# Antibody variants against a RelE/ParE family toxin

A loop tyrosine stood out on this target, with both antibody chains gathered around its ring. The target was a bacterial RelE/ParE family toxin from a type II toxin-antitoxin system, and the binder was an antibody Fv.

Target sequence: MDIVIESTSGFEKDLDQLGKDDKAITVKKINDCASLFPTQKKHVYRKLHRFPLLSGLNGYESSLYTLKVSQKLRVILAINEDPIFGQVIFTLFRVVKCDDLAKTYQSIAKSLYQEISHHHDREIAQLS

Starting Fv: VH: EVQLVESGAEVKKPGSSVKVSCKASGDTFKYHLMSWVRQAPGQGLEWMGGISAVFGQTNYAQKFQGRVTITADESTSTAYMELSSLRSEDTAVYYCARGGSLGVRHRHRGYPMDVWGQGTTVTVSS VL: QSALTQPASVSGSLGQSVTISCTGSSSNIGGGYIVSWYQQHPGKAPNLMIYDSNRGSGVSNRFSGSKSGNTASLTISGLQAEDEADYYCSSYDSSIGYVFGGGTKLTVL

Predicted starting complex, target first:
Amino acid sequence: MDIVIESTSGFEKDLDQLGKDDKAITVKKINDCASLFPTQKKHVYRKLHRFPLLSGLNGYESSLYTLKVSQKLRVILAINEDPIFGQVIFTLFRVVKCDDLAKTYQSIAKSLYQEISHHHDREIAQLS
Amino acid sequence: EVQLVESGAEVKKPGSSVKVSCKASGDTFKYHLMSWVRQAPGQGLEWMGGISAVFGQTNYAQKFQGRVTITADESTSTAYMELSSLRSEDTAVYYCARGGSLGVRHRHRGYPMDVWGQGTTVTVSS
Amino acid sequence: QSALTQPASVSGSLGQSVTISCTGSSSNIGGGYIVSWYQQHPGKAPNLMIYDSNRGSGVSNRFSGSKSGNTASLTISGLQAEDEADYYCSSYDSSIGYVFGGGTKLTVL
């Protein structure tokens, strides 16, 4: 099982603003999760948390998670296990302080899911 | 809301290549999987392959392996399908379709194709 | 020779219900892969109607989907004239990739 780690520009900017020690801890925690995933997938998922979404996903489930990397820092990432491409992909969105976590998570979720959440049932057709 | 707009119809000779484009509206192109599906006249739908726009990863149906190349340009929100060594049986309508989303999963594996382009007619004749 | 088998045609009268079957194998429908249904009117692109038991965007609740074992079903209740179209099932196959059924022409009488 190959794990691919990809960063967004937002994550790269956040990481560059961290001090040396916080940057090192963040990278280490991410790499620890990725290295464990092939053999200890359940353990990795148990370290991950999701926030409730404001709207449903039309039968999809969110795979947007938060990871604690220190007392004050959290990483927001997505995990895609996709049989079509035969890989597991960790996409790193942000690394933020705890105080900013819920707001930042919801902002990312809104951007990711906005086109899924436009699903509506059709109104009952008027009979002529 | 999201629309996929494909390039115009093509008339090609056997042995040549065709490259069809598919431009997505909206901001979420990079978060989706893009597929190409064709339909010969009077026939059913046939999946050709797909690409993850963010990672450039491709998966091709075995029937088309070696003749099809699927690419994506995130900066223009455009996917491309190039089919080489064209034959008369490649005459078809070629659809792009969006499926899959970054950061989601379904209880059952795989993804529906929820948005389709209008189709590009490719005619291969001598 | 599609990996997914559909009847070539089905028919029903206005206001009635019809069910279109889609039979695969343990390498696709039976292997826990999603099943999708697409409606296609002549000259138009396919439109997502159903994925497993969920409806696509804007799709009437007259359309429903189910699956059991290797077989999925699309049921259309309260048939209307505009339901006359071709219907395709689709799934992912572990050895082939995405696959479509051969299509079913629905005629509304």

That tyrosine was target Tyr60, and the site also included a greasy patch at Pro83, Ile84 and Phe85. Numbering runs sequentially along each chain, without an antibody scheme. Every structure and binding verdict here was computed, and none was measured.

## Heavy-chain Val54 to Leu and Val104 to Glu

The first variant combined heavy-chain Val54 to Leu in CDR-H2 with Val104 to Glu in CDR-H3. Val54 had no lasting contact, while Val104 lay against target Tyr60 and Tyr113 and hydrogen-bonded through its backbone to Ser63.

The pair was predicted to be strongly affinity-reducing. No reliable bound structure emerged. Pushing a carboxylate against aromatic rings was the likelier problem, although neither mutation was tested alone.

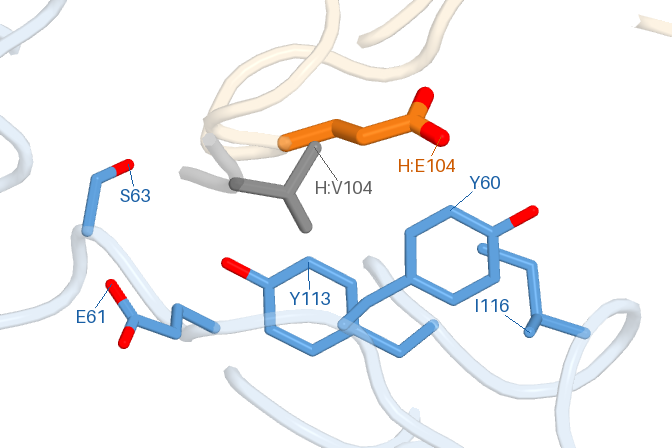
Heavy-chain Val104 to Glu near target Tyr60, Ser63 and Tyr113, with the old side chain gray, the new one orange and target residues blue. Here and below, any dashes link polar atoms that lie close in one sampled model; the text counts only contacts that most of the models share.

## Heavy-chain Tyr111 to Thr

Heavy-chain Tyr111 to Thr shrank a CDR-H3 residue that only grazed target Tyr60, Asn80, Asp82 and Ile84.

Predicted affinity diminished versus the baseline, still the starting design. The complex was too uncertain to interpret, though perhaps this loop, as it stood, could not position threonine usefully.

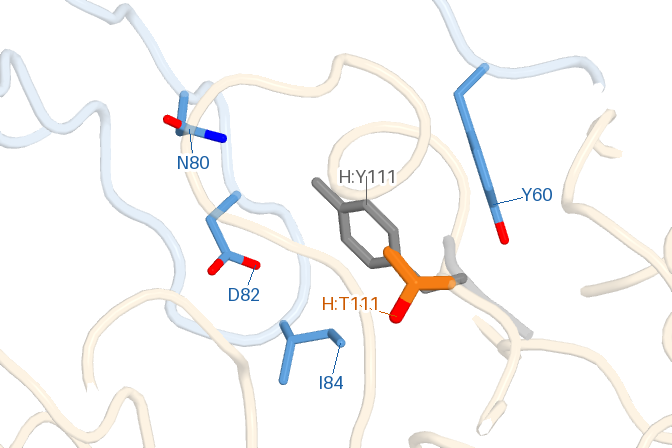
Heavy-chain Tyr111 to Thr beside target Tyr60, Asn80, Asp82 and Ile84.

## Heavy-chain Gln57 to Leu

In CDR-H2, heavy-chain Gln57 to Leu replaced an amide that hydrogen-bonded to target Gln87.

With this mutation, the Fv was expected to bind far less strongly, and it could not be placed with confidence. Leucine's side chain cannot hydrogen-bond, and the starting interface may have been unable to spare that anchor.

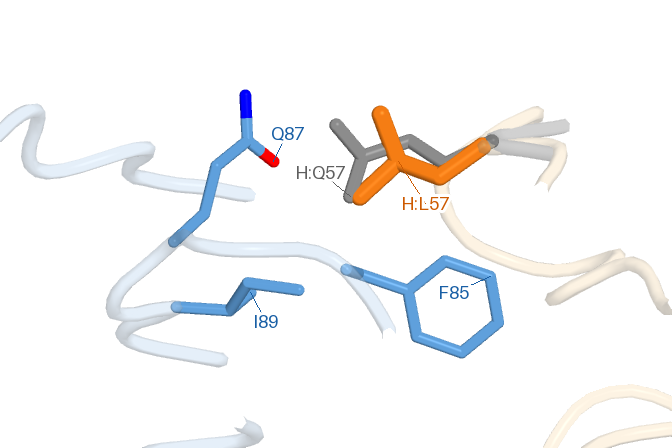
Heavy-chain Gln57 to Leu, overlaid on the earlier design's pose, near target Phe85, Gln87 and Ile89.

## Heavy-chain Arg109 to Gly

Heavy-chain Arg109 to Gly removed a long, charged CDR-H3 side chain from a position that merely brushed target Pro83.

In the model, this left the Fv about as good a binder as before, and the baseline stood. Gly109 made no persistent contact. Heavy-chain Thr28 lost its hold on target Glu115, while heavy-chain Gln57 gained packing against target Gln87 and heavy-chain Arg105 escaped the like charge of target Arg50. These shifts may have cancelled out.

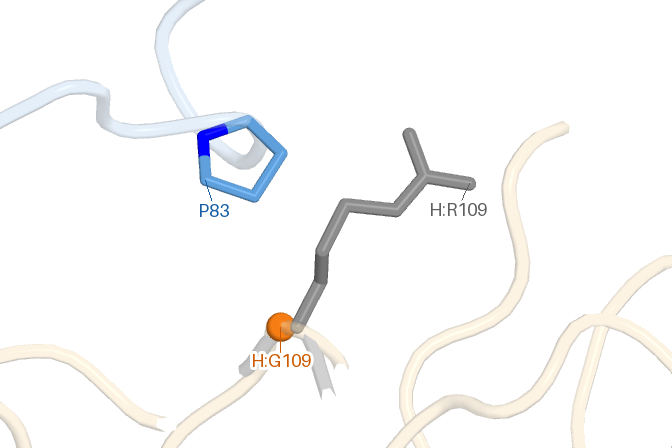
Heavy-chain Arg109 to Gly near target Pro83.

## Heavy-chain Arg109 to Gly and Tyr111 to Thr

This variant made heavy-chain Arg109 to Gly and Tyr111 to Thr together. Both original residues only skimmed the target, the arginine at Pro83 and the tyrosine around Tyr60 and Asp82.

The predicted binding outlook was strongly positive, and the pair became the baseline. Thr111 packed against target Tyr60 and hydrogen-bonded to Asp82 through both hydroxyl and backbone. Elsewhere, heavy-chain Tyr31 reached target Phe93 and heavy-chain Gln57 reached target Val4, although some other contacts lapsed.

Separately, these mutations had been neutral and harmful, so the gain belonged to the combination. Glycine probably supplied the flexibility or room needed to present threonine's hydroxyl to the aspartate.

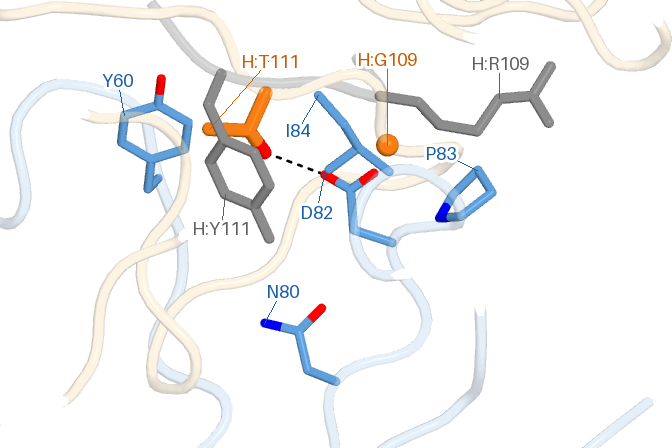
Heavy-chain Arg109 to Gly and Tyr111 to Thr with target Tyr60, Asn80, Asp82, Pro83 and Ile84.

## Heavy-chain Leu33 to Ile

Heavy-chain Leu33 to Ile moved the branch point of a CDR-H1 side chain that rested on target Ile84 and Phe85.

For the modelled complex, this was a strongly affinity-reducing change. Ile33 kept the same partners, so its own contacts did not explain the drop. Heavy-chain Asn59 lost contacts with target Pro83 and Phe85, suggesting that branching nearer the backbone disturbed the surrounding fit, though other contacts were gained.

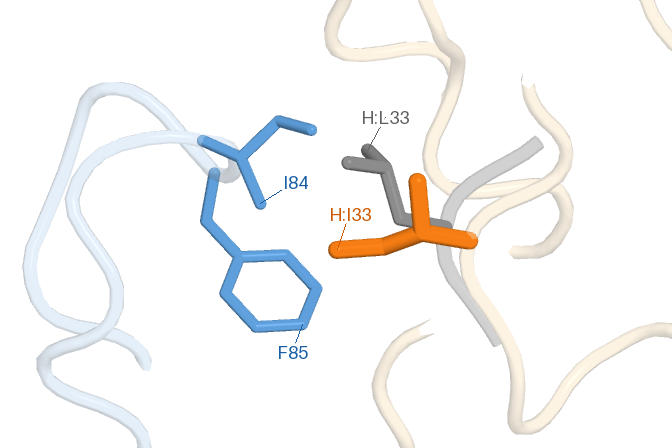
Heavy-chain Leu33 to Ile against target Ile84 and Phe85.

## Heavy-chain Leu33 to Tyr

Heavy-chain Leu33 to Tyr put an aromatic ring where leucine met target Ile84 and Phe85.

Computed affinity fell far below the baseline, with no trustworthy bound arrangement. Tyrosine may have been too bulky. Taken with isoleucine, it suggested that this position depended on leucine's shape as well as its greasiness.

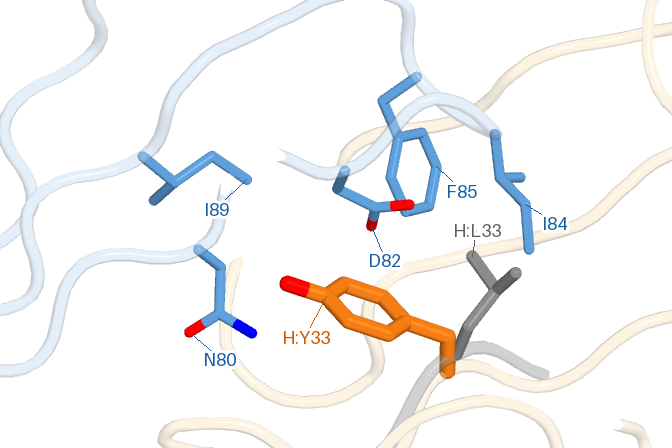
Heavy-chain Leu33 to Tyr near target Asn80, Asp82, Ile84, Phe85 and Ile89.

## Heavy-chain Gly103 to Asp

Heavy-chain Gly103 to Asp added a charged side chain where the CDR-H3 backbone hydrogen-bonded to target Ser63 and Tyr113.

So mutated, the antibody was predicted to bind much less strongly. Its placement was unresolved, but such a close backbone approach plausibly left neither room for aspartate nor water for its charge.

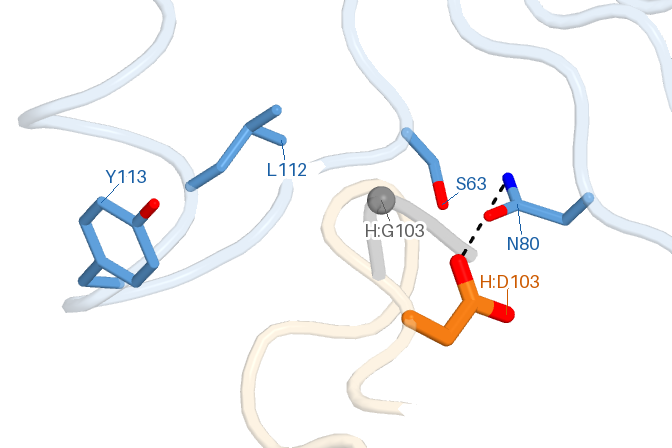
Heavy-chain Gly103 to Asp among target Ser63, Asn80, Leu112 and Tyr113.

## Light-chain Arg55 to Lys

Light-chain Arg55 to Lys kept the positive charge at a CDR-L2 position in marginal contact with target Asn58.

The model showed binding to be essentially no better or worse, and arginine stayed. Lys55 made a backbone hydrogen bond to target Asn58, and light-chain Ser57 settled against target His119. These additions apparently counted for little.

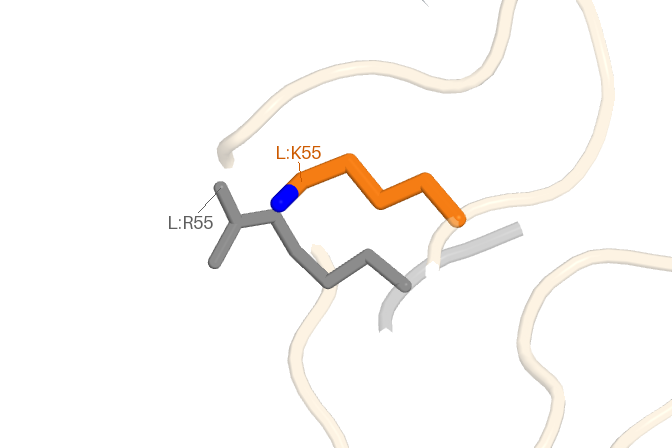
Light-chain Arg55 to Lys, with no target residue near enough to draw.

## Heavy-chain Gln57 to Leu with Gly109 and Thr111

Heavy-chain Gln57 to Leu was tried again, now alongside the altered CDR-H3. Here the glutamine packed against target Val4 and Gln87 and hydrogen-bonded to Glu6 and Gln87.

The computed outlook was positive, and Leu57 joined the baseline. It traded those hydrogen bonds for packing across target Val4, Glu6, Gln87 and Ile89, while heavy-chain Phe55 also met target Ile89. The same mutation had fared far worse in the starting design. Possibly a better-anchored CDR-H3 made the polar contacts dispensable, letting leucine exploit the nonpolar surface of the target's strands.

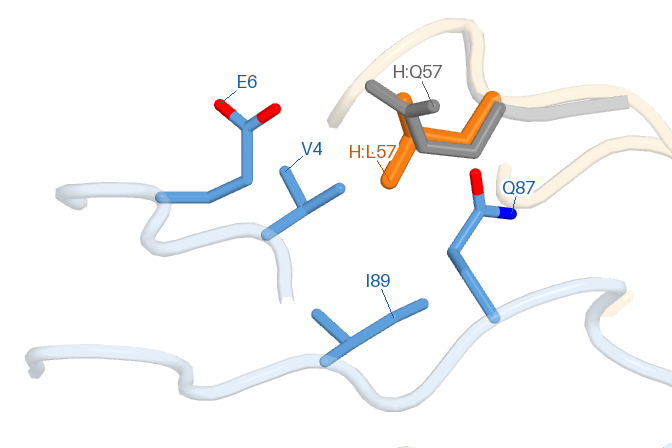
Heavy-chain Gln57 to Leu with target Val4, Glu6, Gln87 and Ile89.

## Heavy-chain Ser52 to Gly and Thr58 to Gly

Heavy-chain Ser52 to Gly and Thr58 to Gly both fell in CDR-H2. The serine had lightly touched target Ile89, and the threonine target Phe85 and Gln87.

Together they were an affinity-reducing change in the prediction. Neither glycine held a contact, and heavy-chain Leu57 slipped off target Ile89. The loop may have become too loose, but the blame could not be assigned to either mutation.

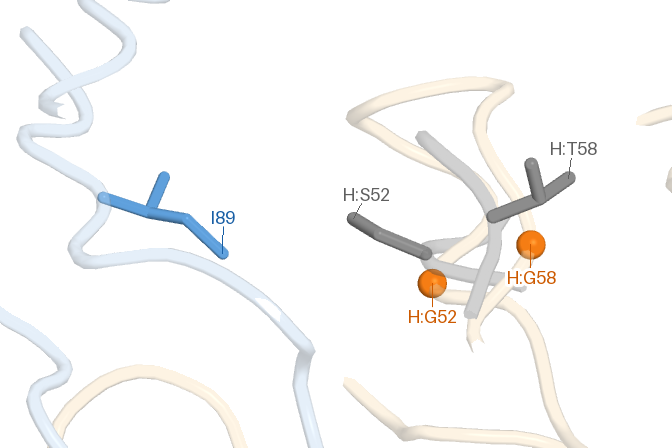
Heavy-chain Ser52 to Gly and Thr58 to Gly near target Ile89.

## Heavy-chain Gly109 to Glu

Heavy-chain Gly109 to Glu placed an acid where glycine just reached target Asp82 and Pro83.

Predicted affinity diminished sharply versus the baseline. Glu109 found no stable partner, and packing shifted elsewhere, with heavy-chain Leu33 losing target Ile84. Repulsion from target Asp82 may have contributed. However, arginine had also paired poorly with heavy-chain Thr111, so losing glycine's compactness or flexibility was the broader explanation.

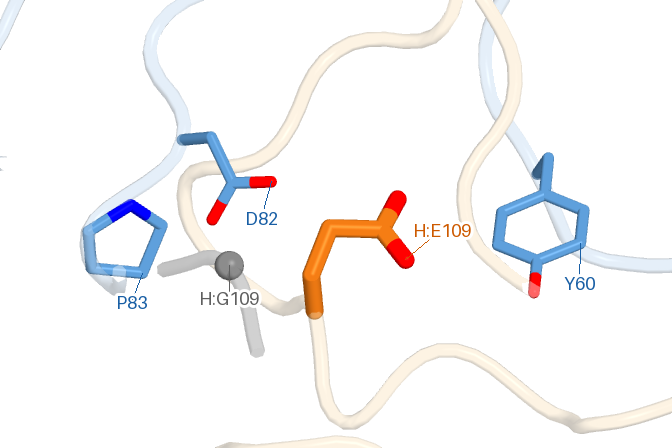
Heavy-chain Gly109 to Glu near target Tyr60, Asp82 and Pro83.

## Light-chain Ser57 to His

Light-chain Ser57 to His enlarged a CDR-L2 residue in glancing contact with target His119.

The mutated Fv was expected to bind about as strongly, so serine was kept. His57 packed against target His119 with no other contact changes, suggesting that extra packing there offered little.

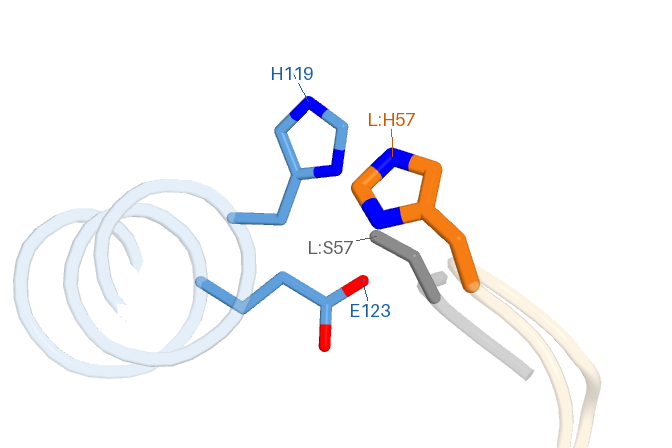
Light-chain Ser57 to His beside target His119 and Glu123.

## Heavy-chain Ser52 to Leu

Heavy-chain Ser52 to Leu introduced a larger, nonpolar side chain where serine scarcely met target Ile89.

In the model, this left the antibody better at binding, and the mutation was kept. Leu52 lay against target Phe85. Covering that ring probably outweighed the packing lost elsewhere, including that of heavy-chain Phe55 on target Ile89.

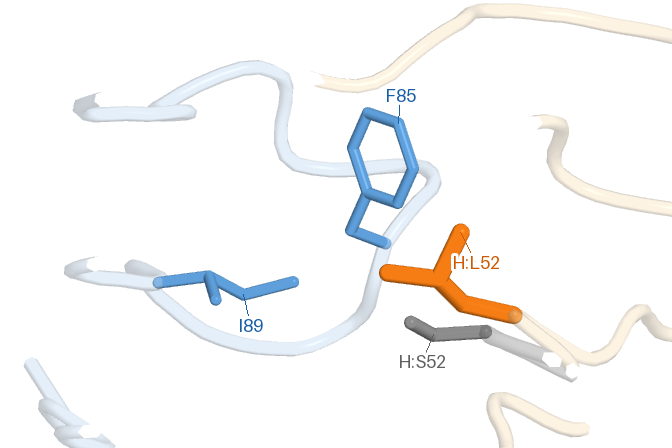
Heavy-chain Ser52 to Leu with target Phe85 and Ile89.

## Heavy-chain Ser52 to Leu, Gln57 to Leu, Arg109 to Gly and Tyr111 to Thr

The best design carried these four mutations. Its interface was confidently modelled, and its predicted binding was far better than the start's.

Final Fv: VH: EVQLVESGAEVKKPGSSVKVSCKASGDTFKYHLMSWVRQAPGQGLEWMGGILAVFGLTNYAQKFQGRVTITADESTSTAYMELSSLRSEDTAVYYCARGGSLGVRHRHGGTPMDVWGQGTTVTVSS VL: QSALTQPASVSGSLGQSVTISCTGSSSNIGGGYIVSWYQQHPGKAPNLMIYDSNRGSGVSNRFSGSKSGNTASLTISGLQAEDEADYYCSSYDSSIGYVFGGGTKLTVL

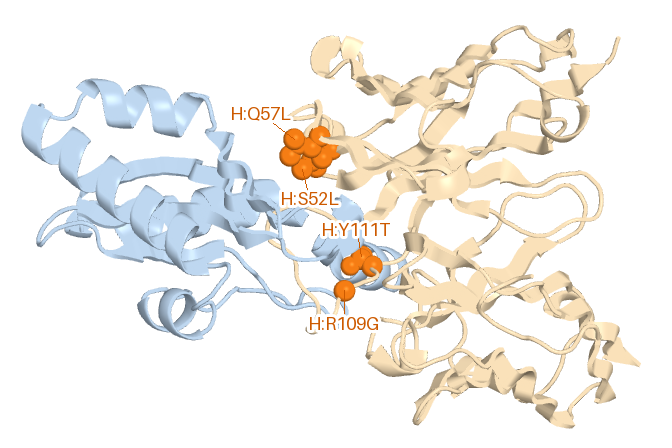
The whole final complex, with the target pale blue, the binder pale orange and side chains differing from the start as orange spheres.

## What the target wanted from a binder

The predictions favored a close-fitting CDR-H3. Heavy-chain Gly103 laid its backbone along target Ser63, and nonpolar heavy-chain Val104 met target Tyr60 and Tyr113. The small hydroxyl side chain of heavy-chain Thr111 engaged target Asp82, but helped only alongside heavy-chain Gly109.

Around target Ile84, Phe85 and Ile89, they favored leucines at heavy-chain positions 33, 52 and 57, the last only once CDR-H3 had changed. Light-chain tyrosines supported the interface at target Tyr60, Pro83 and Ile84, while the CDR-L2 mutations made little difference.

They disfavored variants with acids in CDR-H3, with isoleucine or tyrosine at heavy-chain position 33, or with glycines at both heavy-chain positions 52 and 58.